# Changing a minibinder against flap endonuclease Xni

The target was the 5'-3' exonuclease domain of flap endonuclease Xni from Photobacterium profundum.

Target sequence: VKPEQLPDYWGLAGISSSKIPGIPGIGPKAALELLSLYPDLDTILQAEDLPTKWQKKITKHRESAEASKKVASLKTDLTLGFNLQDIRYL

Starting binder sequence: SEEEEEEEEDGGNPEENLRIMPMIQGQYILHVARRMRRNGMSRLMRRRLLSRLRAFFAEDLAVFAAKYAAKAAQ

Co-folded model of the target and the binder:
């Protein structure tokens, strides 16, 4: 997983300590594998060629994944004290 | 039931996941550190902010590990 993909990883696997659910049934290993095949969460959620073992879970929990990514990104930015993607508050 | 089967397939074994989480966390910390340095952030400020990020990740790992340990204790 590339570092810029970490918010997408959290959308899939979640963050247990912050009660961010990700996709139920998708853990760290599965999230890693999905991001090795697709570049980001949005691509994964729209893909029609997903591995069968994950396709149903991803389709069923699309909203949870999107919400989890957004919340996790905000949580980590607050922890760091700045927005990493933009680097506007140096 | 089906939930148990899917959880097993999805999660792999907990020992593997416990190795994967710190690896991903470490890669991210290095990435953030490089970007902070490239943007001219002082060594003291980088140390301070990265310490906060490490604590955040350590808590997540600890919660995950506690779930595994609780299952093993049954």
């Amino acid at each position: 997983v590339k570092p810029e993909q970490l918010p997408d990883y959290w959308g899939l696997a979640g963050i247990s300590s912050s009660k961010i659910p990700g996709i139920p049934g998708i853990g760290p290993k599965a999230a890693l594998e999905l991001l090795s095949l697709y570049p980001d969460l949005d691509t994964i959620l729209q893909a029609e060629d997903l591995p069968t073992k994950w396709q149903k879970k991803i389709t069923k929990h699309r909203e949870s994944a999107e919400a989890s990514k957004k919340v996790a990104s905000l949580k980590t930015d607050l922890t760091l004290g700045f927005n990493l993607q933009d680097i506007r508050y140096l | 039931s089906e939930e148990e089967e899917e959880e097993e397939e999805d999660g792999g074994n907990p020992e593997e996941n416990l190795r994967i989480m710190p690896m991903i966390q470490g890669q991210y910390i290095l990435h953030v550190a490089r970007r902070m340095r490239r943007n001219g952030m002082s060594r003291l400020m980088r140390r301070r902010l990265l310490s906060r990020l490490r604590a955040f990740f350590a808590e997540d790992l600890a919660v995950f590990a506690a779930k595994y340990a609780a299952k093993a204790a049954q």

All structures and outcomes described here came from computation, not from laboratory measurement.

## N17D and M41I

With N17D in the binder's first helix and M41I in a loop, predicted binding was essentially unchanged. Aspartate, like the similarly shaped asparagine, lay against target P28 and hydrogen-bonded to the K29 backbone. Isoleucine kept target F82 and added I87, while binder R35 lost a backbone hydrogen bond to target L84. The starting design remained the current lead.

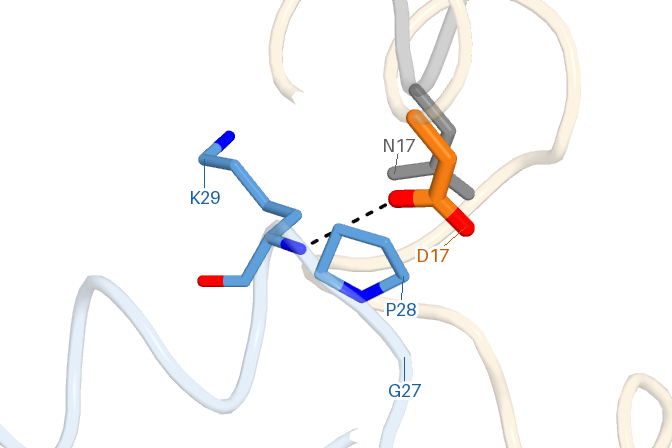
N17D beside target G27, P28 and K29, with the old side chain gray, the new one orange and target residues blue. Each close-up shows one of several predicted models, with close polar atoms joined by dashes; only those that persist from model to model count as bonds in the text.

## E2N, E8D and V63A

The mutant carrying E2N, E8D and V63A scored about level with the current lead and was set aside. Neither loop position, 2 or 8, held a steady contact before or after. In the second helix, alanine still reached target S16 and S17, suggesting that a smaller side chain could serve there.

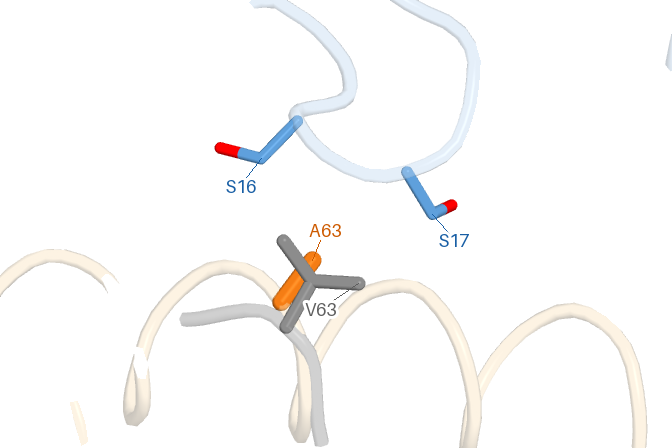
V63A beside target S16 and S17.

## Q27F and F57W

Together, Q27F and F57W reduced predicted binding, and neither was kept. Binder Q27 had only grazed target V1 and P3, whereas F57 had rested on target W10. The mutant could not be placed reliably on the target, so crowding by the larger rings was only a possible explanation.

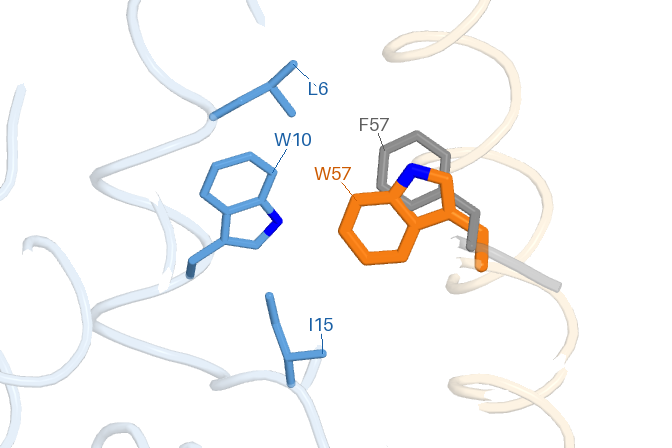
F57W with target L6, W10 and I15.

## V32L, N39W and L53Y

Combining V32L, N39W and L53Y left predicted binding about the same, and the current lead stood. The original residues had touched target L84, I87 and L80, respectively. The mutant's modelled position was uncertain, so the tie was weak evidence that this hydrophobic patch could accept bulkier side chains.

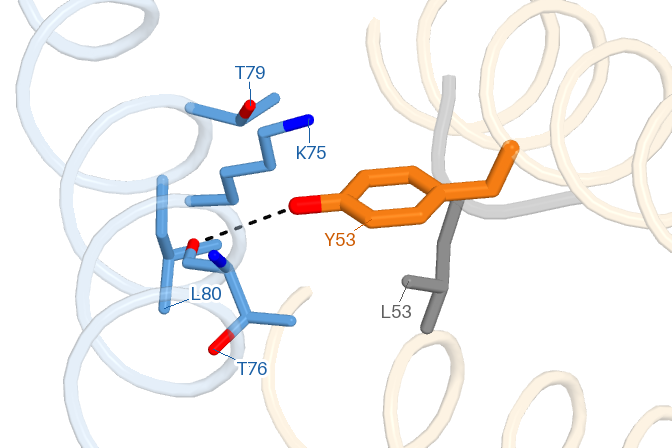
L53Y with target K75, T76, T79 and L80.

## E8D, N17D and H31Y

A mutant with E8D, N17D and H31Y scored slightly above the current lead and replaced it. Binder D8 made no steady contact, and D17 preserved the asparagine's contacts. In the first helix, tyrosine kept histidine's contact with target P3 and extended to E4. Its longer reach may have helped, although that change was not tested alone.

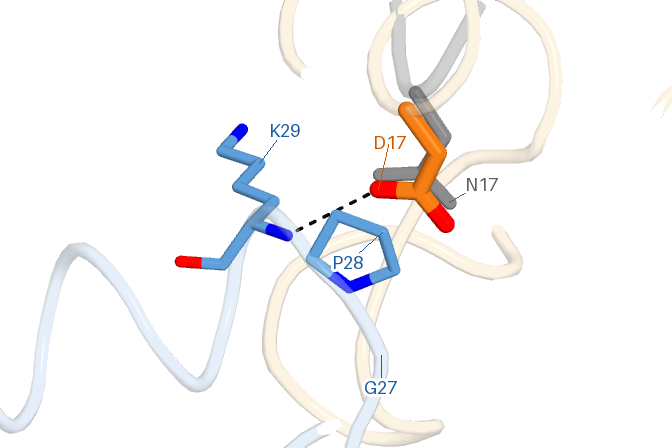
N17D next to target G27, P28 and K29.

## I24L and L49A

Predicted binding improved slightly with I24L and L49A, and both were carried forward. Leucine 24, branching farther from the backbone than isoleucine, kept target L6 and Y9 but traded L32 for V1. In the second helix, binder L49 had only brushed target L80, F82 and Y89, whereas alanine settled against L80. Either change may have refined the hydrophobic fit.

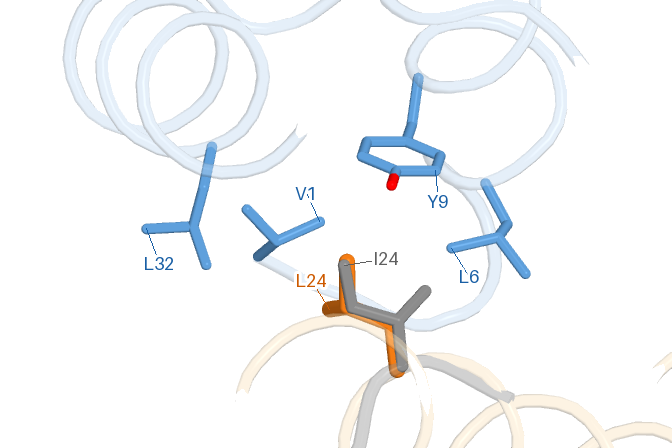
I24L among target V1, L6, Y9 and L32.

## M41I and A66E

The pair M41I and A66E slightly improved predicted binding and joined the current lead. Loop residue 41 shifted from target F82 to I87, while position 66 had no lasting contact in either form. M41I had also appeared in a neutral mutant, and the contacts gave no clear reason for this gain.

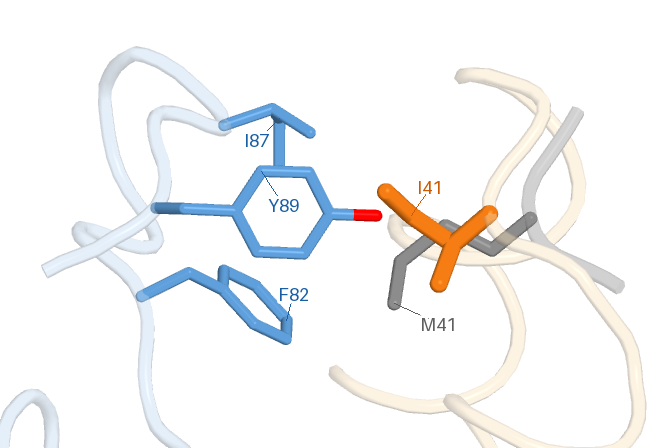
M41I with target F82, I87 and Y89.

## E4D, P14A and Y68R

With E4D, P14A and Y68R, the mutant scored far above the current lead and took its place. None of the old residues had steadily touched the target, and of the new ones only R68 grazed target P28. The contacts did not explain so large a gain. Replacing proline with helix-favoring alanine might have steadied the first helix, but no mutant isolated that effect.

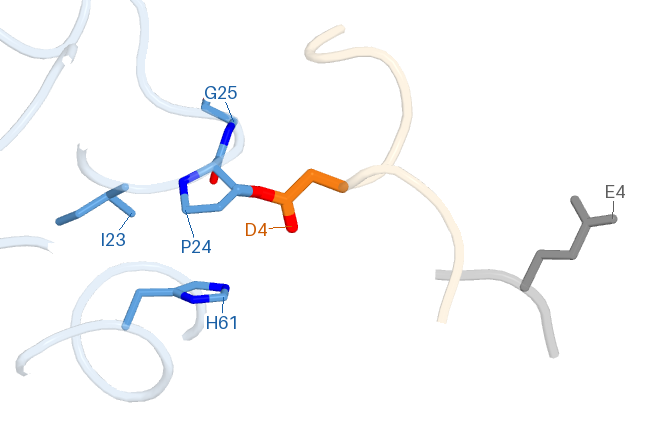
E4D, with the old binder overlaid on the new pose, and target I23, P24, G25 and H61.

## E2N, L44K and F64E

Introducing E2N, L44K and F64E improved predicted binding, and all three were retained. Positions 2 and 44 stayed out of steady contact. Binder F64 had leaned on target P28, whereas glutamate met target S16 and hydrogen-bonded to it. Binder D60 also gained a hydrogen bond to target S17, and binder L24 regained target L32. Carboxylates accept hydrogen bonds well, which plausibly suited this serine-bearing loop.

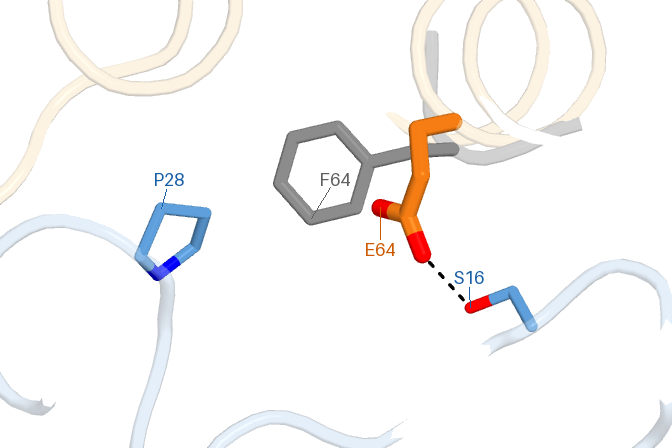
F64E with target S16 and P28.

## G11W and E16D

The G11W and E16D mutant scored below the current lead and was dropped. Glycine had scarcely reached target K29, while tryptophan lay against target I26, A30, W54 and K57. The shorter D16 kept the salt bridge to target K29. However, binder L24 lost target V1 and L32, and D60 lost a hydrogen bond to target S17. The added contacts may have come at the expense of more useful ones.

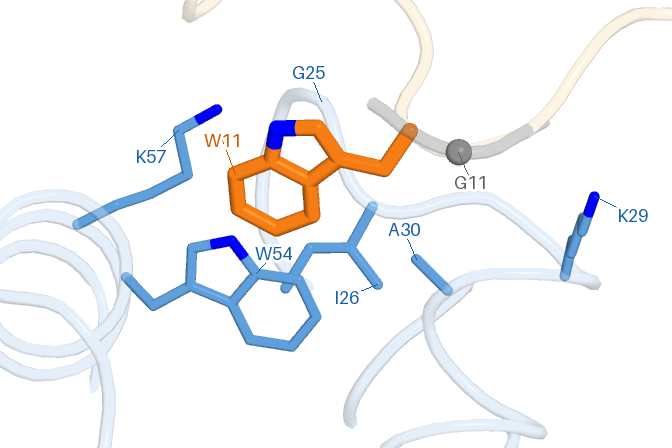
G11W with target G25, I26, K29, A30, W54 and K57.

## D17N, Y31H and E59K

Predicted binding was sharply reduced by D17N, Y31H and E59K, so none was kept. Residue 17 lost its hydrogen bond to the target K29 backbone, although asparagine had made it in the starting design. Histidine still touched target P3 and E4, but lysine 59 only skimmed target S17, where glutamate had rested. Binder E16 also lost its salt bridge to target K29, and binder I20 and M21 slipped off K29 and P28. Loosening at that patch could have contributed.

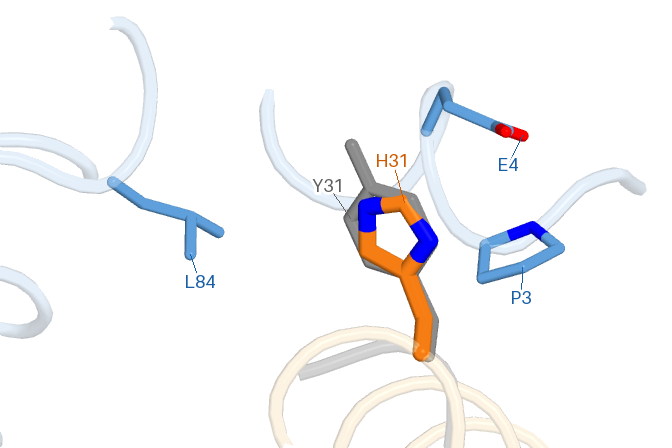
Y31H beside target P3, E4 and L84.

## D10G, D60N and V63A

The mutant combining D10G, D60N and V63A fell far below the current lead and was discarded. Binder D10 had formed a hydrogen bond with target W54 and a salt bridge with K57; glycine instead made a backbone hydrogen bond to target A30. N60 still bonded to target S17 but lost aspartate's bonds to the S16 and S17 backbone, and A63 lost S16. Since V63A had been tolerated earlier, the missing carboxylates seemed likelier causes.

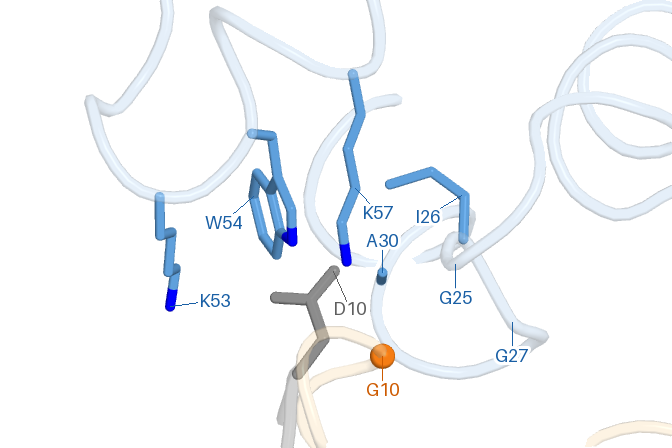
D10G with target G25, I26, G27, A30, K53, W54 and K57.

## E7S, Q27V and Y31N

Making E7S, Q27V and Y31N greatly reduced predicted binding, leaving the current lead in place. Loop residue 7 lost target G25. Valine 27 met target P3 more fully than glutamine had, while asparagine 31 kept P3 but lost target E4. Binder L24 and D60 also lost contacts. Removing the aromatic ring may have mattered, but its share could not be separated.

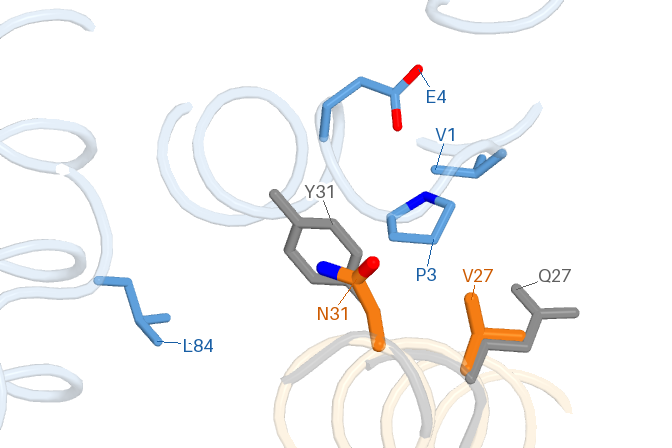
Y31N and Q27V with target V1, P3, E4 and L84.

## L53N and V63T

With L53N and V63T in the second helix, the mutant scored far below the current lead and was not kept. Asparagine retained target L80 and added a hydrogen bond to T79, and threonine retained target S16 and S17. Elsewhere, binder E16 lost target K29, and R52 lost a bond to the target L78 backbone. Burying polar groups means stripping away water, a cost the new hydrogen bond perhaps failed to repay.

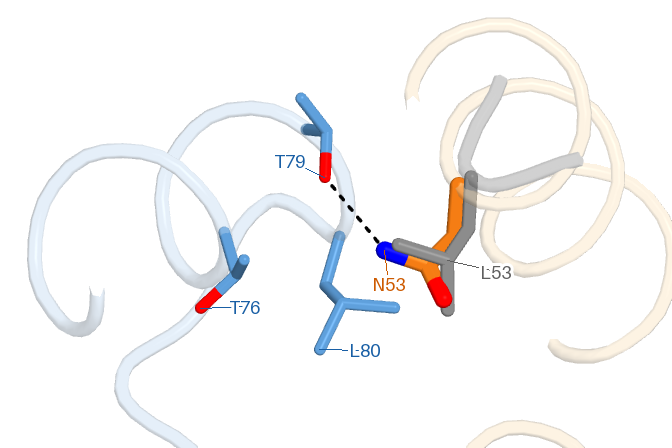
L53N beside target T76, T79 and L80.

## Q27L

On its own, Q27L slightly improved predicted binding, and this mutant became the current lead. Leucine sat against target P3, which glutamine had only brushed. Binder Y31 gained target L84, while L24 lost target V1 and E64 kept only its hydrogen bond to target S16. A nonpolar side chain probably suited the proline ring, although valine had made the same contact in a mutant that scored far lower.

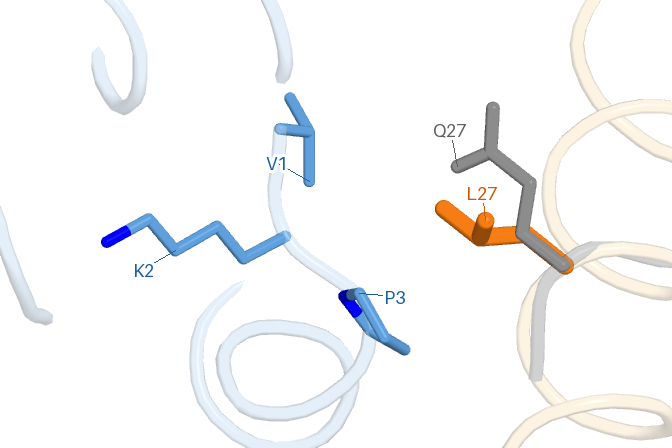
Q27L with target V1, K2 and P3.

## The final design

The Q27L mutant was the best design overall and scored far above the start. It carried E2N, E4D, E8D, P14A, N17D, I24L, Q27L, H31Y, M41I, L44K, L49A, F64E, A66E and Y68R, and its interface was predicted with confidence.

Final binder sequence: SNEDEEEDEDGGNAEEDLRIMPMLQGLYILYVARRMRRNGISRKMRRRALSRLRAFFAEDLAVEAEKRAAKAAQ

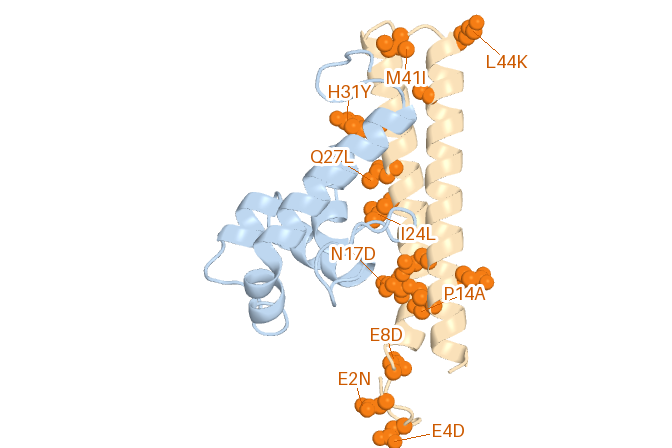
The final complex, with the target pale blue, the binder pale orange and side chains that differ from the start as orange spheres.

## What this target wanted from a binder

Along the first helix, the predictions favored acidic E16 and D17 at target K29, followed by a hydrophobic face. Binder I20, M21 and L24 covered target P28, L32 and Y9, while binder L27, Y28, Y31 and V32 covered target P3, L6, W10, L80 and L84. Binder R35 bonded to the target backbone at L84 and Q85, and binder M36, N39 and I41 met target F82 and I87.

In the second helix, they favored nonpolar A49 and L53 at target L80, R52 at target T79, and aromatic F56 and F57 at target I15 and W10. The target's S16 and S17 were best served by acidic D60 and E64 beside a small nonpolar residue at 63. Several of these positions were never varied, so their roles rested on modelled contacts alone.

The predictions argued against removing the acids at binder positions 10, 59 and 60, placing asparagine at 31 or 53, or placing tryptophan at 11 or 57, although each warning came from combined changes. Extra contacts did not guarantee better predicted binding, and the largest gain came from changes that hardly touched the target, including the removal of a helix proline.